# Mutating a nanobody against a bacterial RidA family protein

The target was a bacterial RidA family protein: MNIERFHQNKNMSKYVIHDKTVYMSGQVAMDPSGSFEEQLHQILNQIDVQFQEIGIDRSHILRAMIWIDDYQKWPALNEIWNAWIPADNKPARSCVESKLAFPQYQVEVEITAAL

The starting binder was a 126-residue nanobody: QVQLVESGGGLVQPGGSLRLSCAASGFPEGEFGLYAMGWFRQAPGQGLEAVAAIDSDGFLTYYADSVKGRFTISRDNSKNTLYLQMNSLRAEDTAVYYCAATYIDYDGDSSIYQYWGQGTLVTVSS

The two are predicted to dock like this:
Amino acid sequence: MNIERFHQNKNMSKYVIHDKTVYMSGQVAMDPSGSFEEQLHQILNQIDVQFQEIGIDRSHILRAMIWIDDYQKWPALNEIWNAWIPADNKPARSCVESKLAFPQYQVEVEITAAL
Amino acid sequence: QVQLVESGGGLVQPGGSLRLSCAASGFPEGEFGLYAMGWFRQAPGQGLEAVAAIDSDGFLTYYADSVKGRFTISRDNSKNTLYLQMNSLRAEDTAVYYCAATYIDYDGDSSIYQYWGQGTLVTVSS
């Protein structure tokens, strides 16, 4: 079986492709100084940039795992998410409240997608 | 010992251009390309400000709003070098510019950067 790893740093790959499935690392905002909404928009854009390189779109998302730092942000999450996700191709989704790797991060999104 | 050394600073008129370089040494062979890099600046009497960041292979970039469209971050992993092309310079760009490296991609937050250069002064004078 062929495992392809893309955009590796010291600790991880940005995404890994195996058997027609794309496993993306968790995305956090490149500039976490802003609001929850600003961080989430950056994350969704980062995902779109990676999808463009891979040659897929948001309709290919199979599963999303989302961590937020405060459960009260769930309505803001859903408003932005629902505008971004195709209406007819909603993925399996989990969302949990958790501390993130650094206190500046308010949201993290992990995507699994189909080629 | 990992060392980062900036160069290319100097005096320039408003509207001018400068290109900063950051030469990295002391990384094991091939490991420079495993680190994300950033440019930070500090004007007199101000805190440290993130200017731009680039992930380990140059794929994703970040720019502060104050420099977007005028500055371009890039890297050449074969030469262990980070660059900042600064165009359309303004007086408010006057600062000491630092390069920095981290193993954590996607972050313009200076608190997670492990290696720092000594800085290069950029002065934009009217």

Residues are numbered sequentially along each chain, not by an antibody scheme. On the target, the site took in a polar loop from H7 to M12, the strand residue K14 and a helix face bearing Q46, V49, Q50 and E53. Loops around M30 and from F102 to Y105 added more hydrophobic surface.

All structures and effects were computed rather than measured, with outcomes drawn from comparisons of predicted interfaces. Each mutant was built on and judged against the parent sequence, meaning the best design up to that point.

## F59N

The binder's F59, in CDR2, lay against target residues H7, K14, V49, Q50 and E53. Predicted binding by the F59N mutant fell far behind that of the parent sequence. No reliable pose emerged, probably because a small polar amide could not replace a ring spanning loop, strand and helix.

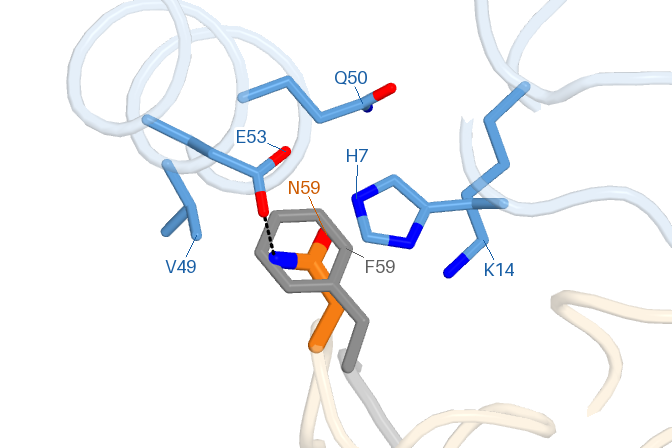
F59N beside target H7, K14, V49, Q50 and E53, with the old side chain in gray, the new one in orange and target residues in blue. Dashes in these pictures mark polar contacts in a single prediction; the discussion ignores those that don't recur across predictions.

## L34A+F59D

This pair shortened CDR1's L34, which touched target N9 and K10, and put an acid in place of F59. The predicted outcome for target engagement was a large loss. The binder could not be placed with confidence. Losing the ring may have been enough, though the two effects were not separated.

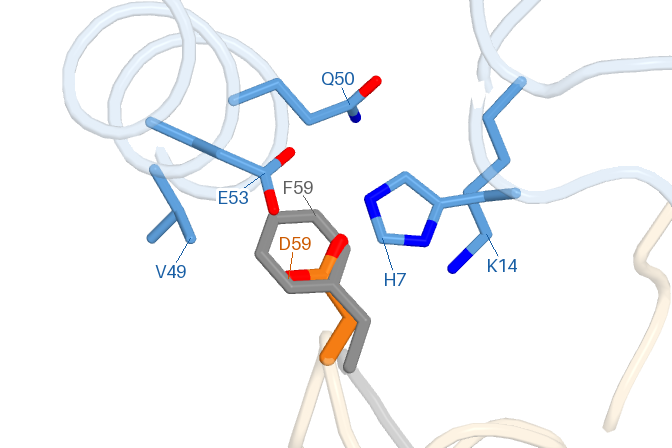
F59D with target H7, K14, V49, Q50 and E53.

## F59H+Y106F+D107M

Two CDR3 residues changed along with F59: Y106, which contacted target K14 and M30, and D107, which hydrogen-bonded to target Y105. With these mutations in place, the binder was predicted to perform far worse than the parent sequence. Its pose was uncertain, leaving no contacts from which to apportion the loss.

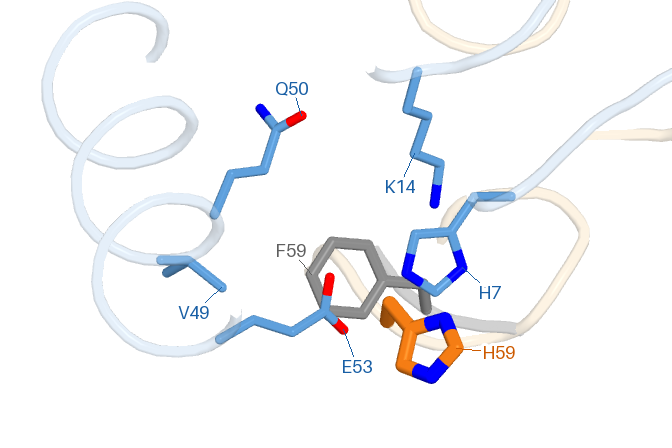
F59H with target H7, K14, V49, Q50 and E53.

## Y103D+G108A

In CDR3, Y103 rested on target K10, while G108 shared a backbone hydrogen bond with target M30. The computed verdict on this pair was that it stabilized binding, and the mutant became the parent sequence.

D103 stayed against K10 and added a backbone hydrogen bond to target N11. A108 kept the M30 bond and reached target D31. Nearby, binder D107 gained contact with target P32, and binder Y106 left K14. An acid near a lysine and an extra methyl for packing were both plausible benefits, but neither was tested alone.

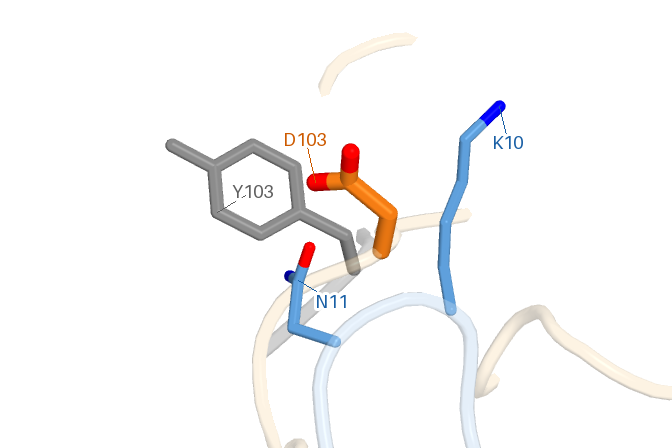
Y103D with target K10 and N11.

## F59W+Y62V+D103L

Here F59 grew to tryptophan, and D103, beside target K10 and N11, became leucine. Valine replaced CDR2's Y62, which touched target M30 and hydrogen-bonded to target D31. Modelled binding trailed that of the parent sequence by a wide margin, with no dependable pose. Crowding at position 59 or lost polar contacts at the other two could have been responsible.

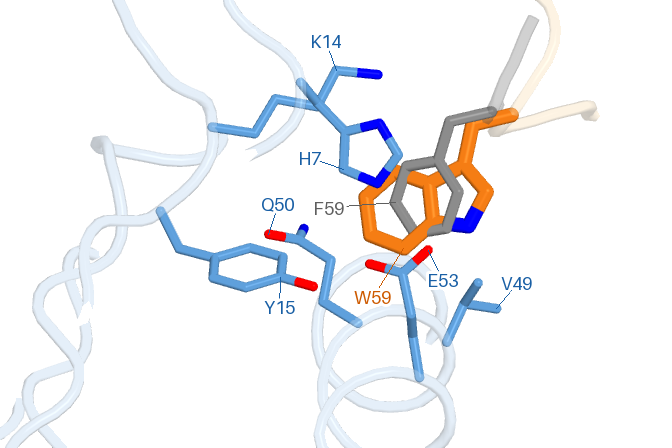
F59W with target H7, K14, Y15, V49, Q50 and E53.

## S56N

S56, in CDR2, hydrogen-bonded to the backbone of target Q8 and leaned on target N9. The predicted result of S56N was improved engagement, so it was carried forward.

Asparagine made the same contacts, while binder L34 lost a backbone hydrogen bond to target K10 and binder Y35 stopped packing against it. The longer amide may have met the loop with better geometry, but the contacts did not explain the gain.

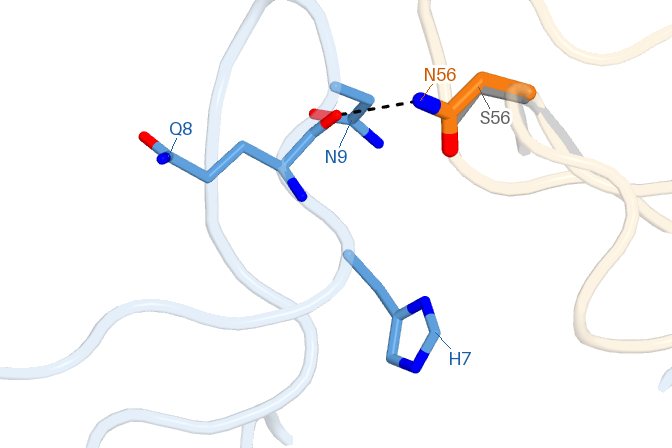
S56N with target H7, Q8 and N9.

## L34W+D55Q+D57Q

This mutant enlarged L34, next to target N9 and K10, and neutralized two CDR2 acids. D55 had formed a salt bridge with target K14, and D57 a hydrogen bond with target H7. Carrying all three mutations, the binder greatly underperformed the parent sequence in the prediction. No convincing pose was found, perhaps because the acids were missed or the tryptophan did not fit.

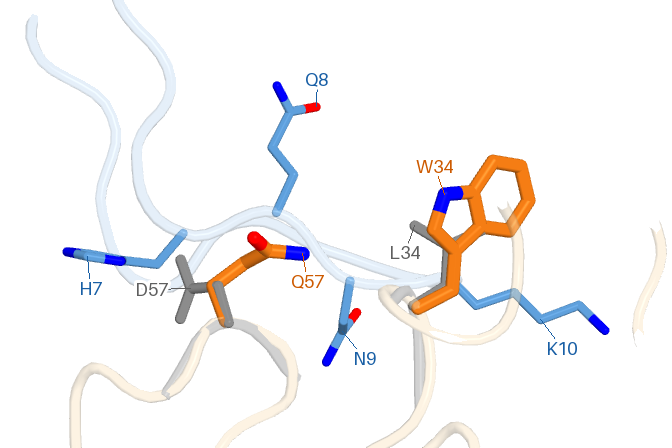
L34W+D57Q laid onto the earlier design's pose, with target H7, Q8, N9 and K10.

## L34H+D55T+F59I

These mutations altered the binder's leucine on target N9 and K10, one of its acids at target K14 and its ring against the helix. Together they were predicted to be strongly destabilizing for binding, and the pose was again unreliable. Isoleucine may have been a poor substitute for a flat ring, although its effect was not isolated.

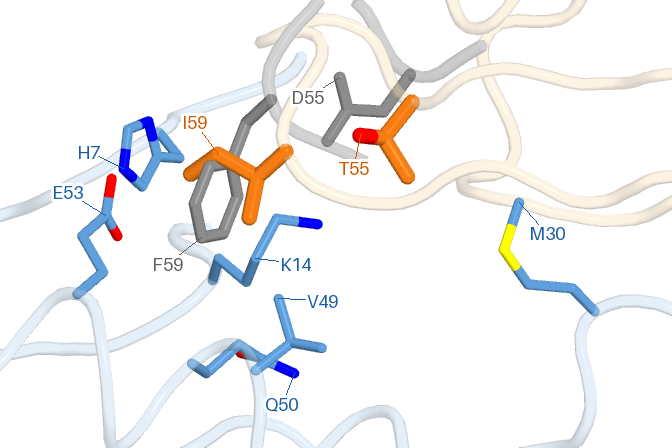
F59I+D55T with target H7, K14, M30, V49, Q50 and E53.

## D107K

The binder's D107 now touched target M30, P32 and Y105 and hydrogen-bonded to that tyrosine. Predicted binding by the charge-reversed mutant fell short of that of the parent sequence.

Lysine still touched M30 and Y105 but gave up P32 and the hydrogen bond, while binder D109 picked up a bond to Y105. A long, positive side chain seemed less suited to this spot than a short hydrogen-bond acceptor.

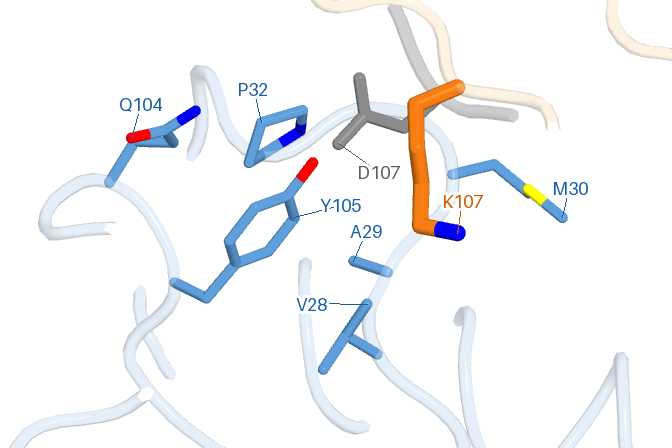
D107K with target V28, A29, M30, P32, Q104 and Y105.

## N56H

The binder's N56 bonded to the backbone of target Q8 and touched target N9. The computed outcome of N56H was a loss of engagement.

Histidine contacted target H7, Q8 and N9 and bonded to the backbones of the first two, but binder D105 lost its salt bridge with target K14. The larger ring may have won local contacts at the expense of the wider fit.

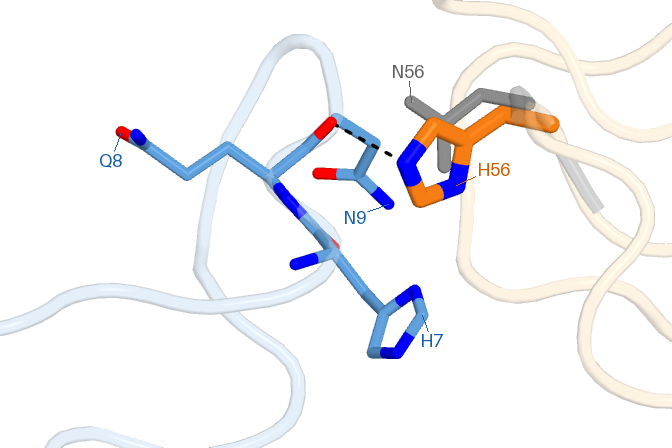
N56H with target H7, Q8 and N9.

## L34D+D107T

L34 sat against target N9 and K10, and D107 against target M30, P32 and Y105. With L34D+D107T in place, the binder roughly matched the parent sequence in predicted binding, and the pair was not kept.

D34 and T107 hydrogen-bonded to the backbones of target K10 and M30, respectively. Binder E29 gained a salt bridge to K10, and binder D109 reached P32. However, binder Y35 lost its hydrogen bond to K10, and target K14 lost both the D55 salt bridge and its contact with F59. The gains and losses may have cancelled.

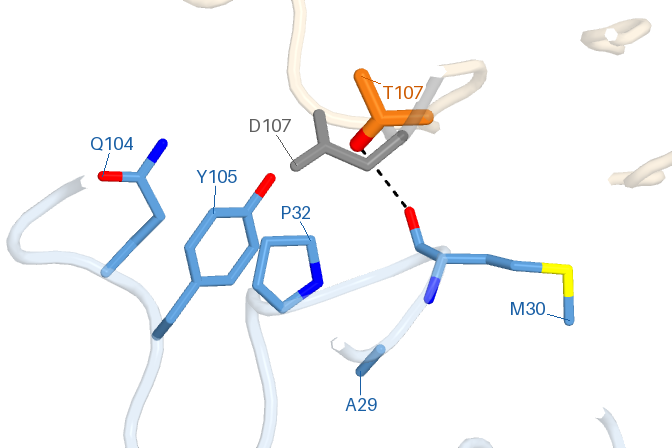
D107T with target A29, M30, P32, Q104 and Y105.

## N56S+Y106N+A108L

N56, beside target Q8 and N9, returned to serine. Y106, on target M30, shrank, while A108, on target M30 and D31, grew. The prediction judged this combination destabilizing for binding.

All three positions kept their partners. Binder L34 regained its backbone bond with target K10, but binder D55 lost its salt bridge to target K14. Undoing S56N probably contributed, while the roles of the other mutations remained unclear.

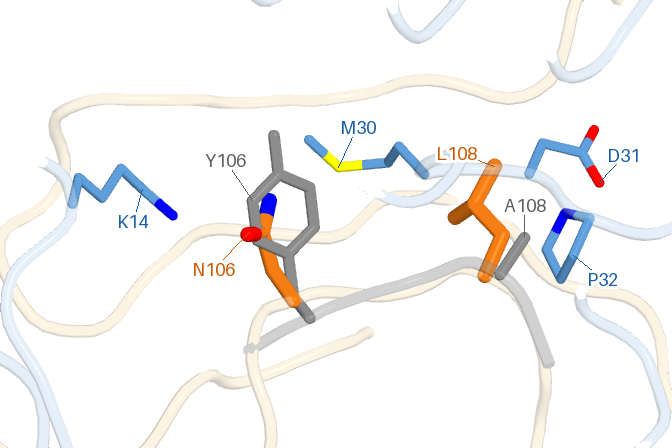
A108L+Y106N with target K14, M30, D31 and P32.

## Y35H+N56D+D107T

Each of these binder residues made a hydrogen bond: Y35 to target K10, N56 to the target Q8 backbone and D107 to target Y105. Binding by the mutant was predicted to lag far behind that of the parent sequence.

H35 made no lasting contact, D56 kept only its packing against target N9, and T107 bonded to the target M30 backbone. Target K14 lost the D55 salt bridge and F59 contact but gained binder Y106, and binder I104 added a backbone bond to N9. Since L34D+D107T had tolerated the same losses at K14, suspicion fell on positions 35 and 56. Aspartate, unlike serine or asparagine, normally cannot donate a side-chain hydrogen bond.

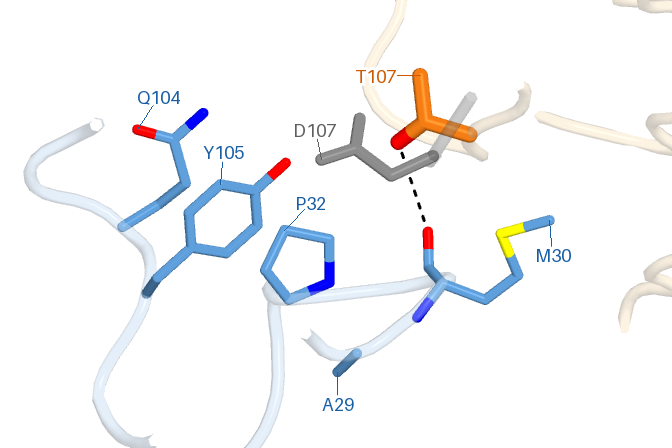
D107T with target A29, M30, P32, Q104 and Y105.

## Y106V+D107T

These CDR3 neighbors both touched target M30, with D107 also meeting target P32 and Y105. The predicted effect on engagement was an improvement, and both mutations entered the parent sequence.

V106 stayed on M30, and T107 bonded to its backbone. Binder L60 and D109 gained contacts with M30 and P32, respectively, although binder F59 left target K14. The compact pair may have let the binder settle around the methionine, but neither mutation could be credited alone.

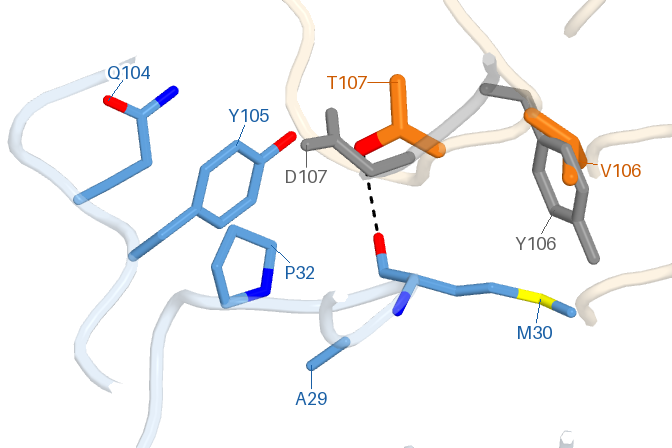
D107T+Y106V with target A29, M30, P32, Q104 and Y105.

## L60M+I104F+D109Y

CDR2's L60 touched target K14, M30 and V49. In CDR3, I104 contacted target F102 and made a backbone bond to target N9, while D109 touched target P32 and bonded to target Q104. With all three replaced, the binder was predicted to outperform the parent sequence, and the mutations were kept.

M60 lay along target M30, Q46, V49 and Q50, and F104 shifted to target V28. Y109 spread across target P32, F102, Q104 and Y105, bonding to the Q104 backbone. Target K10 traded its hydrogen bond with binder Y35 for a salt bridge with E31 and a backbone bond with L34, and binder F59 returned to target K14. Broader coverage of hydrophobic surface was a likely reason for the joint gain.

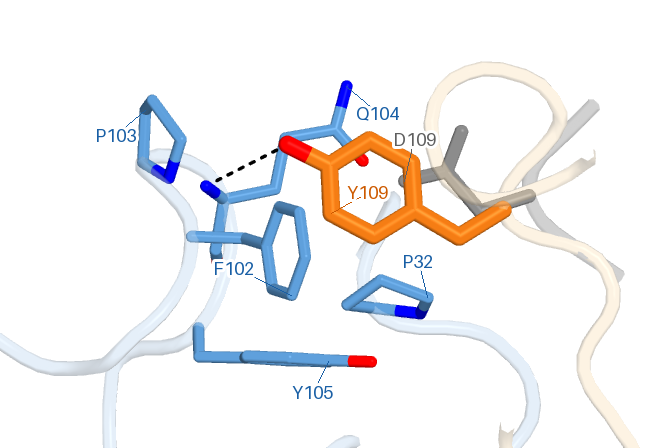
D109Y with target P32, F102, P103, Q104 and Y105.

## S56N+L60M+Y103D+I104F+Y106V+D107T+G108A+D109Y

The best design of the series had a confidently modelled interface and ranked far above the start in predicted binding: QVQLVESGGGLVQPGGSLRLSCAASGFPEGEFGLYAMGWFRQAPGQGLEAVAAIDNDGFMTYYADSVKGRFTISRDNSKNTLYLQMNSLRAEDTAVYYCAATDFDVTAYSSIYQYWGQGTLVTVSS

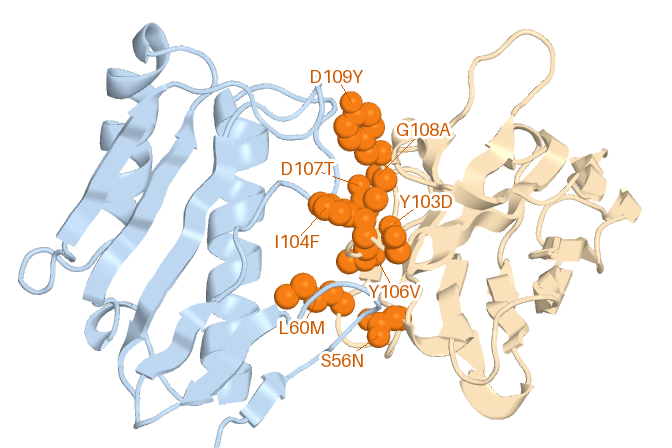
The whole final complex, with the target in pale blue, the binder in pale orange and side chains that differ from the start as orange spheres.

## What this target wants from a binder

In CDR2, the predictions favored phenylalanine at 59, between target H7, K14 and the helix. Every mutant that replaced it fared far worse, though only F59N did so alone. Asparagine at 56 beat both serine and histidine against the target's Q8 backbone.

The best design met the target's polar side with acids: D55 and D105 at K14, D57 at H7, and E31 and D103 at K10, where binder L34 and Y35 also packed. Around target M30, it combined M60 and Y62 with compact residues at 106 to 108, two of which bonded to the target's backbone. Binder F104, Y109 and I112 covered the surface formed by target V28, P32, F102 and Y105. Most of these residues were retained or introduced in groups, so their individual worth remained uncertain.

The predictions argued against replacing F59, putting histidine at 56 or lysine at 107, and, more tentatively, removing the CDR2 acids. They favored close packing around the target's M30 loop while keeping its two lysines, K10 and K14, paired with acids.